Nanobody design against a Tox-REase-7 domain

The target was a Tox-REase-7 domain-containing protein from Pseudomonas.

Target sequence: MKFDGIEDINGITLIDRKTALTTFDKQIQSVQRVSAALKQNPGVKAVFEFPNQKAADRATDILVEQNIRNISVRVAP

Starting nanobody, numbered sequentially: QVQLQESGGGLVQAGGSLRLSCAASGNINRFQFMGWYRQAPGKEREFVAGIDVIDITNYADSVKGRFTISRDNAKNTVYLQMNSLKPEDTAVYYCAVSRYFDSSGRRGPPYWGQGTQVTVSS

The two are predicted to dock like this:
């Protein structure tokens, strides 16, 4: 998966700026693949950024439903 | 549905140290951020320190180098180690959780603890 930016605060933090996250199969497969890759690379962190609170809320709910606890969600206008 | 239990506040001499604890329980799976805010008499509540679900930390400029936030994931507890305390640090310290960290400084709906008093005497 390609990330839109890198924030290097405590090692390597990959930032993926998204308009939304949905439950479409390809998107779910993509986030599961990101989560699995992060488990294989403990020095790397990942953040999903969304433009508003509604999109971030939905994304958090989807990550919880998928049992993904290693990706952080931010609101960034 | 979320309960926050703060502890560790008290009276301390300037230059001293305190360690605050906040244990979170209840429906916490949707929270991305835990942190500390403080409010001195007659002032607005201000951000002190926070830590997110992947251990990214942030500090107010006024406490950088003196305060350290950490988390024990097994206990759902965050700690604030406060060193080199100054009278200006005197405030009620509140534990808070939110659904996400807003990089613009705006936060999601916060859930607050009862607060714990920290008093630093000269």
């Amino acid at each position: 998966m390609k990330f839109d930016g890198i924030e290097d605060i405590n090692g390597i933090t990959l930032i993926d700026r998204k308009t939304a996250l949905t439950t479409f199969d390809k998107q779910i497969q993509s986030v599961q693949r990101v989560s699995a890759a992060l488990k294989q690379n403990p020095g790397v962190k990942a953040v999903f950024e969304f433009p508003n609170q509604k999109a971030a809320d939905r994304a958090t709910d989807i990550l919880v439903e998928q049992n993904i606890r290693n990706i952080s969600v931010r609101v960034a206008p | 549905q979320v309960q926050l239990q703060e502890s560790g506040g008290g009276l301390v001499q300037a230059g001293g140290s305190l360690r605050l604890s906040c244990a979170a329980s209840g429906n916490i799976n949707r929270f991305q951020f835990m942190g500390w805010y403080r409010q001195a008499p007659g002032k607005e509540r201000e951000f002190v320190a926070g830590i997110d679900v992947i251990d990214i930390t942030n500090y107010a400029d006024s406490v950088k180098g003196r305060f350290t936030i950490s988390r024990d994931n097994a206990k759902n507890t965050v700690y604030l180690q406060m060193n080199s305390l100054k009278p200006e640090d005197t405030a009620v310290y509140y534990c808070a959780v939110s659904r996400y960290f807003d990089s613009s400084g705006r936060r999601g709906p916060p859930y607050w603890g009862q607060g714990t008093q920290v008093t630093v005497s000269s």

All structures and outcomes here were computed, and no affinity was measured.

Round 1 changed the binder's Q to M at position 32, I to E at 56 and S to G at 104, none of which had reliably modelled contacts. Predicted binding was weaker. Neither design could be placed with confidence, so the cause was unclear.

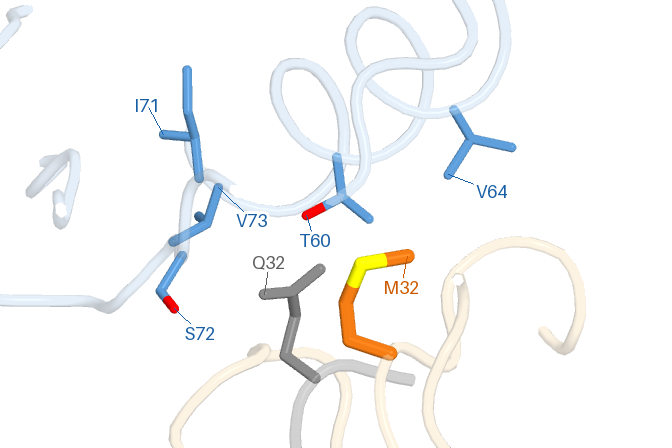
Q to M at 32 near target T60 and V73, with the old side chain gray, the new orange and target residues blue. The close-ups each come from a single predicted structure, whose polar contacts are dashed; the description keeps to bonds found in a majority of the models.

Round 2, again from the unplaced starting design, changed D to E at position 55 and D to Y at 102. Predicted binding was essentially unchanged. No dependable pose emerged, and the start was retained.

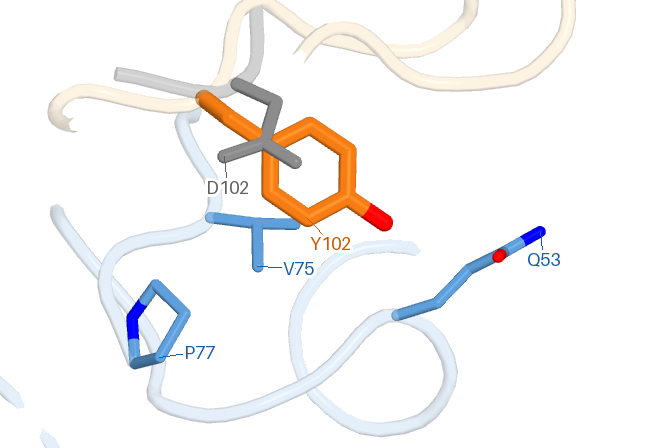
D to Y at 102, with target Q53, V75 and P77.

Round 3 changed Q to M at position 32, V to G at 53 and G to S at 108, still without known contacts. The mutations were predicted to improve binding and were kept. A credible pose appeared, with binder M32 grazing target R69 and the other two making no lasting contact. These contacts did not explain the gain.

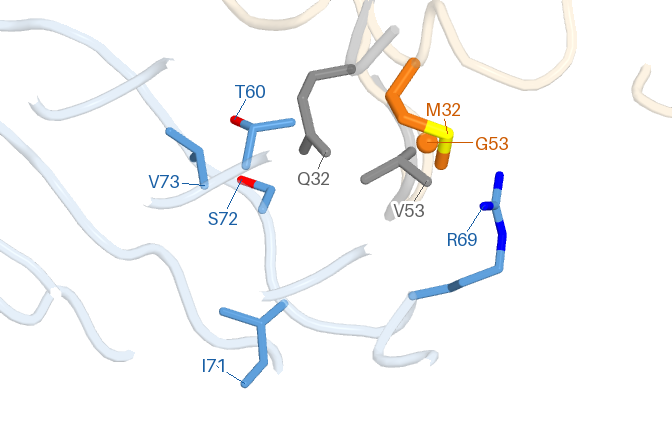
Q to M at 32 and V to G at 53, with target T60, R69 and S72.

Round 4 changed T to P at position 57, Y to D at 100 and S to T at 103. Binder T57 had no stable partner. Y100 had packed against target A56, D57, V73 and V75 and hydrogen-bonded to Q53 and D57, while S103 bonded to the target's V75 backbone. The variant was predicted to bind far worse. Its pose became uncertain, perhaps because a short acid could not cover the tyrosine's partly hydrophobic site.

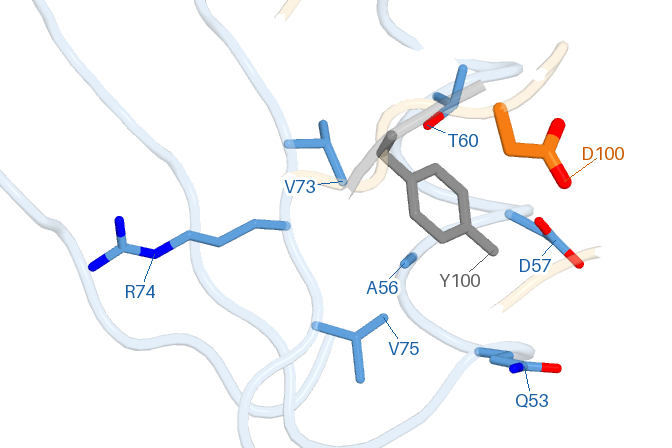
Y to D at 100, overlaid on the earlier pose, with target A56, D57 and V73.

Round 5 changed S to P at position 103 and R to S at 107. The serine had bonded to target V75, and the arginine had hydrogen-bonded to target Q53 and formed a salt bridge with D57. Predicted binding was stronger, and both were carried forward. The new residues only brushed the target, but binder F101 gained a backbone hydrogen bond to target V73 and packing on R74. Better pairing of CDR3 with that strand may have outweighed the lost contacts.

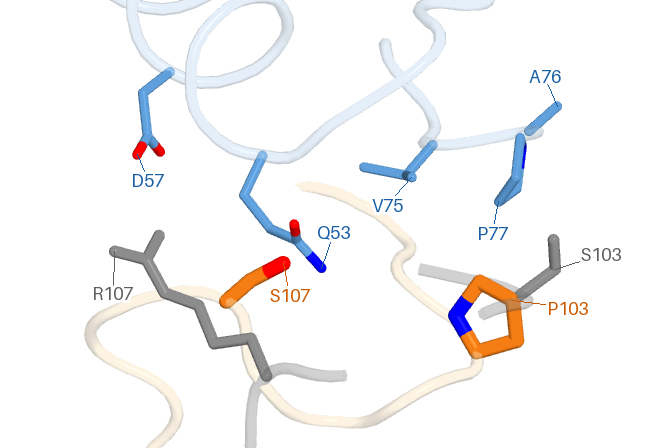
S to P at 103 and R to S at 107, with target Q53, D57 and V75.

Round 6 changed F to Y at position 101, D to E at 102 and S to D at 108. The phenylalanine had paired with the backbone of target V73 and V75, the aspartate had contacted Q53 and V75, and the serine had grazed D57. This was predicted to impair binding severely. No reliable pose remained to show which mutation mattered.

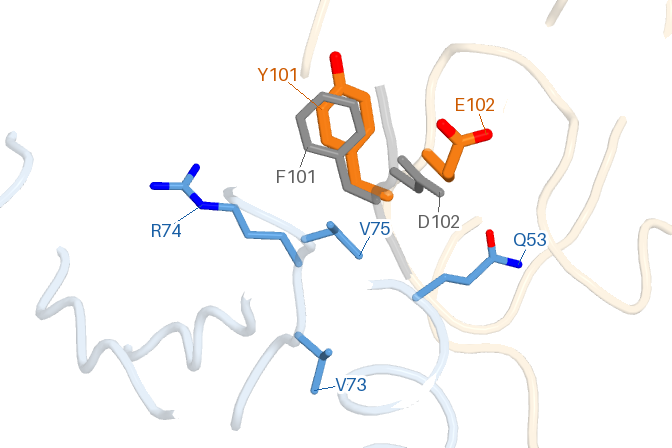
F to Y at 101 and D to E at 102, with target Q53, R74 and V75.

Round 7 changed N to D at position 29, Y to F at 100 and F to P at 101. Binder N29 had no regular contact, Y100 lay between the target's helix and strand, and F101 paired with that strand. Predicted binding was much weaker. The variant could not be placed, plausibly because proline lacks the backbone NH used in strand pairing, though the lost tyrosine hydroxyl may also have mattered.

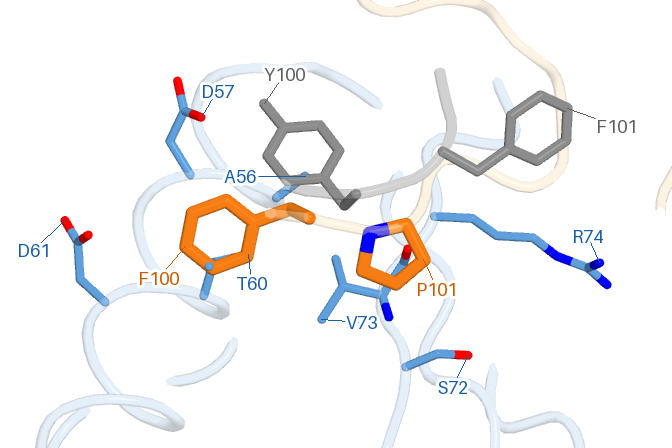
Y to F at 100 and F to P at 101, overlaid on the earlier pose, with target D57, V73 and R74.

Round 8 changed G to N at position 53, previously without steady contact, and F to V at 101, which paired with the target strand and packed on R74. The variant was predicted to bind better and became the best design so far. Binder N53 hydrogen-bonded to target S72 and the backbone of R69 and I71, while V101 preserved the phenylalanine's contacts. The pose shifted, bringing binder M32 onto target T60, L63 and V73. These gains probably offset hydrogen bonds lost by binder Y100 and D102.

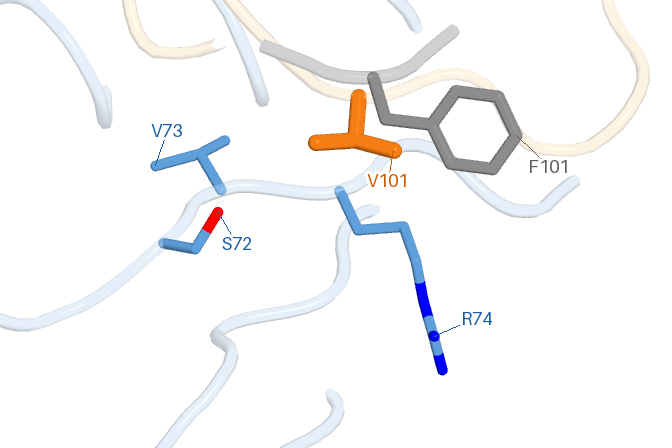
F to V at 101, with target S72, V73 and R74.

Round 9 changed N to Y at position 29, R to H at 99 and Y to V at 100. The asparagine had rested on target R69, the arginine had formed salt bridges with D57 and D61, and the tyrosine had spanned helix and strand. Predicted binding was far weaker. Binder Y29 added a hydrogen bond to target R69, but H99 lost the salt bridges and V100 no longer reached target Q53, V73 or V75. Reduced charge and reach were the likely costs.

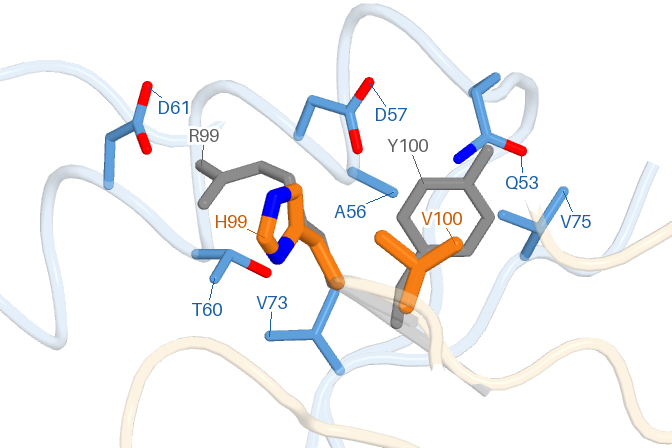
Y to V at 100 and R to H at 99, with target D57, D61 and V73.

Round 10 changed I to D at position 56 and Y to R at 100. The isoleucine had skimmed target T13, K45 and V47, and the tyrosine had covered Q53, A56, D57, V73 and V75. The pair was predicted to impair binding greatly. No trustworthy pose remained; possibly arginine could not replace the ring's packing.

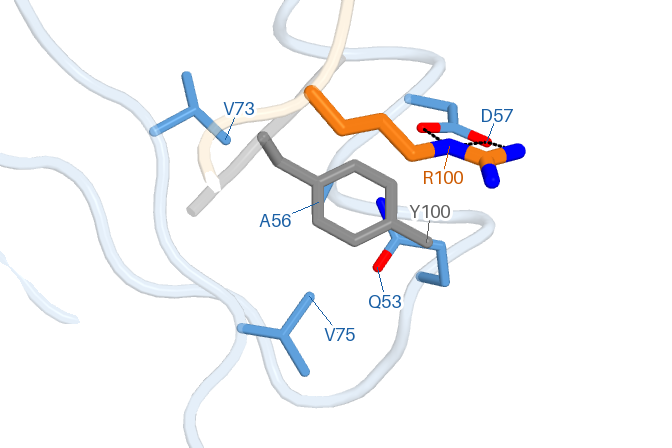
Y to R at 100, with target A56, D57 and V75.

Round 11 changed N to D at position 29, D to Y at 55 and D to E at 102. The old residues had touched target R69, K45 (lightly) and V75, respectively. The design was predicted to bind worse. Binder D29 moved to target V64, Y55 made only glancing contacts, and E102 left V75. Binder M32 also lost target L63, suggesting that several small losses added up.

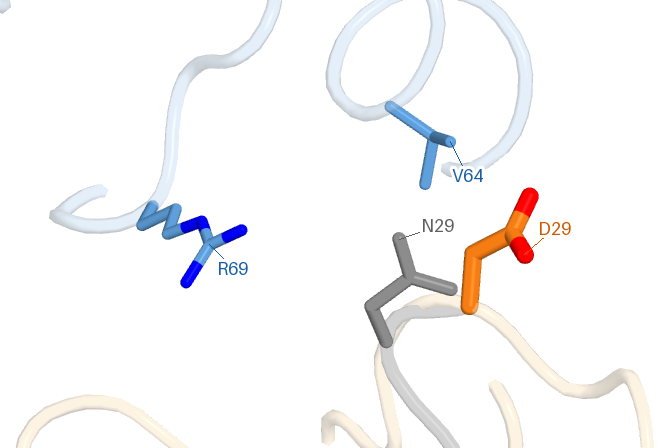
N to D at 29, with target V64 and R69.

Round 12 changed N to V at position 53 and V to F at 101. The asparagine had hydrogen-bonded to target R69, I71 and S72, and the valine had paired with V73 and V75. Predicted binding was much weaker. Binder F101 kept that pairing, whereas V53 only packed on target R69 and S72. Losing the amide's hydrogen bonds probably contributed.

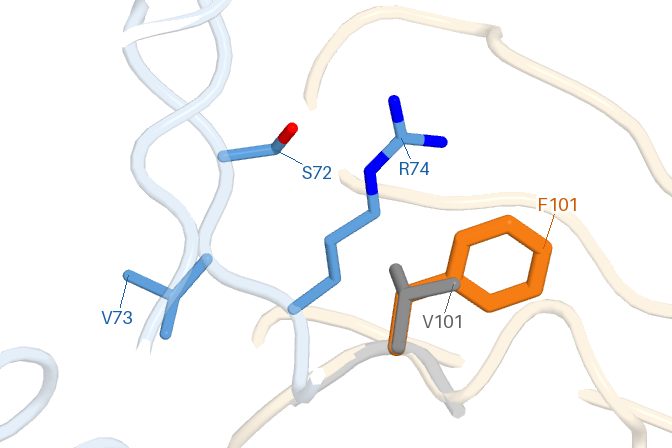
V to F at 101, with target S72, V73 and R74.

Round 13 changed N to V at position 53, I to V at 54 and D to I at 102. The asparagine had bonded to the target loop, the isoleucine had packed on target K45, N70, I71 and S72, and the aspartate on V75. The mutations were predicted to impair binding. Binder V54 retained its contacts, I102 had no lasting partner, and V53 again lacked the hydrogen bonds, supporting a need for asparagine without isolating it.

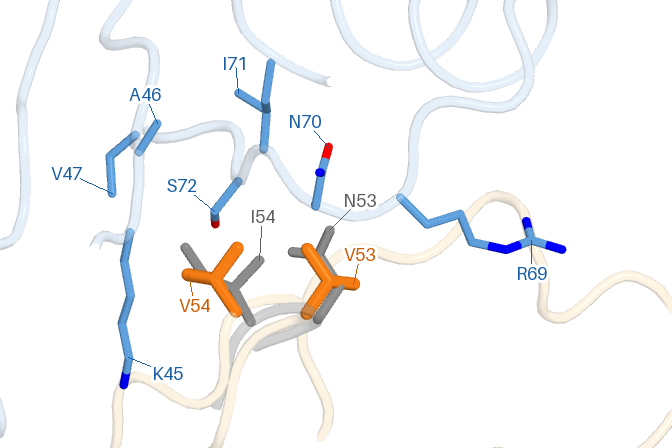
I to V at 54 and N to V at 53, with target K45, N70 and S72.

Round 14 changed M to Q at position 32 and S to D at 107. The methionine had packed on target T60, L63 and V73, and the serine had hydrogen-bonded to Q53. The variant was predicted to bind far worse. Binder D107 kept that bond, but Q32 reached only target T60. A polar amide may have suited this hydrophobic patch poorly, though the added charge at 107 could share the blame.

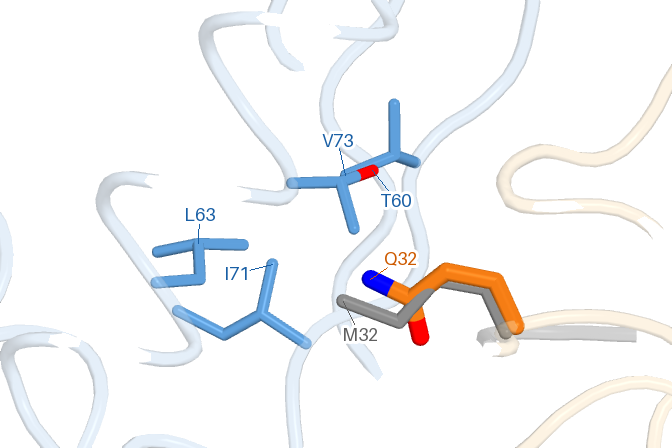
M to Q at 32, with target T60, L63 and V73.

Round 15 changed R to N at position 99, Y to D at 100 and V to A at 101. These had supplied salt bridges to target D57 and D61, ring packing and strand pairing. Predicted binding was far weaker. The pose became unreliable, probably because the smaller side chains removed much of the CDR3 interface.

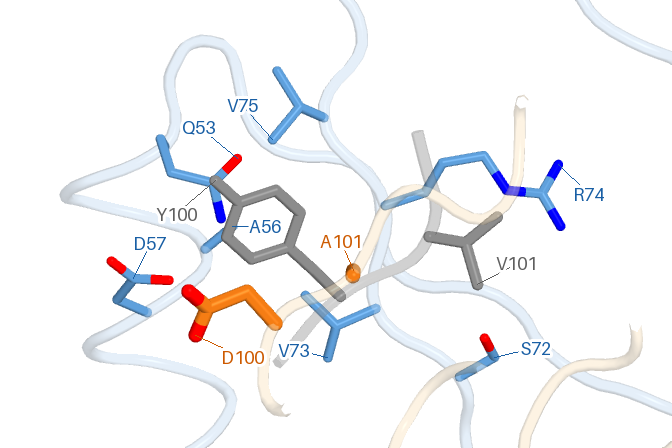
Y to D at 100 and V to A at 101, with target D57, V73 and V75.

Round 16 changed I to R at position 56, which had lightly touched target T13, K45 and V47, and V to H at 101, which had paired with the strand and packed on R74. Predicted binding was stronger, and both were kept. Binder R56 packed on target T13, K45 and V47 and formed a salt bridge with E7, apparently outweighing the nearby positive charge of target R74. Binder H101 kept the backbone pairing but not the packing.

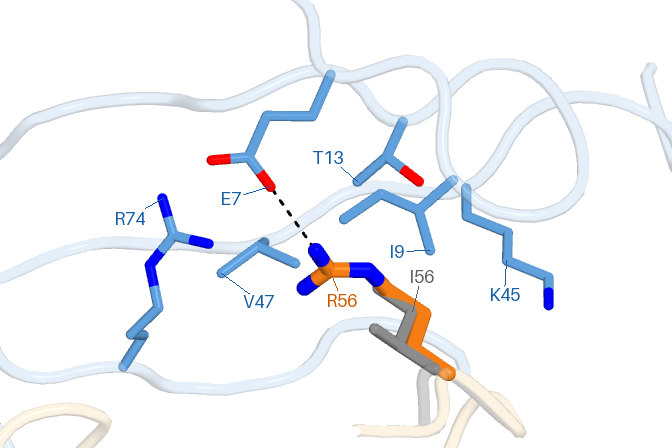
I to R at 56, with target E7, T13, K45, V47 and R74.

Round 17 changed N to T at position 53, I to L at 54 and D to F at 102. The first two had held the target's R69 to S72 segment, and the aspartate had rested on V75. The design was predicted to bind much worse. Without a dependable pose the cause was uncertain, though threonine may have been too short to reproduce asparagine's bonds.

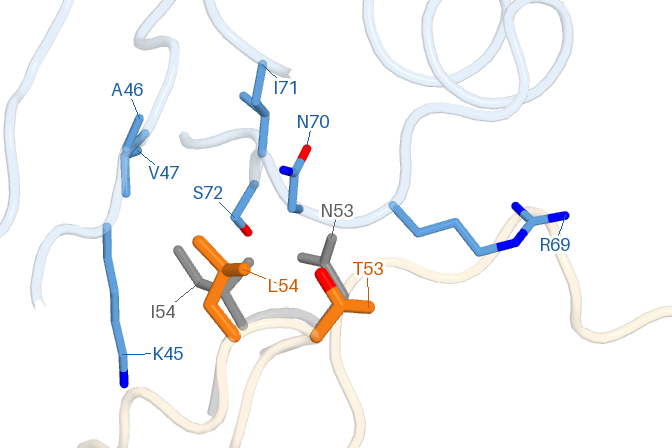
I to L at 54 and N to T at 53, overlaid on the earlier pose, with target K45, R69 and S72.

The best design overall came from round 16 and was predicted to bind far better than the start. It carried M32, N53, R56, H101, P103, S107 and S108.

Final sequence: QVQLQESGGGLVQAGGSLRLSCAASGNINRFMFMGWYRQAPGKEREFVAGIDNIDRTNYADSVKGRFTISRDNAKNTVYLQMNSLKPEDTAVYYCAVSRYHDPSGRSSPPYWGQGTQVTVSS

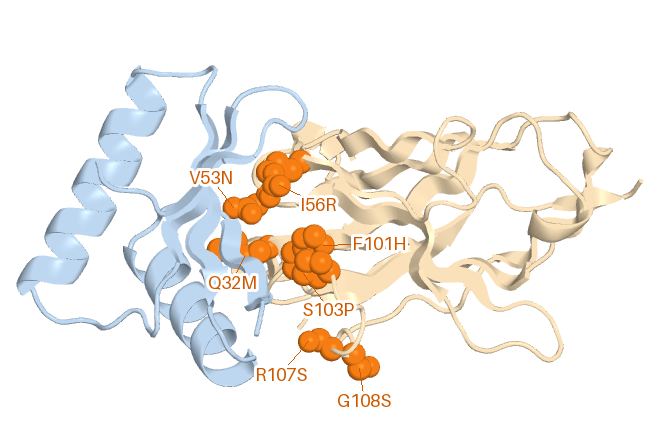
The final complex, with the target pale blue, the binder pale orange and side chains that differ from the start as orange spheres.

The predictions favored a CDR3 with a long positive side chain at 99 for target D57 and D61, tyrosine at 100 between helix and strand, and a backbone at 101 able to pair with target V73 and V75. Phenylalanine, valine and histidine all supported that pairing. In CDR1, they favored hydrophobic M32 against target T60, L63 and V73, with binder R30 adding a salt bridge to D61. In CDR2, they favored an amide at 53 for the target loop's backbone, aliphatic packing at 54, and arginine at 56 reaching target E7.

They argued against replacing binder R99 or Y100, and against proline at 101, valine or threonine at 53, and glutamine at 32. Every round combined mutations, so these single-position preferences remained inferences.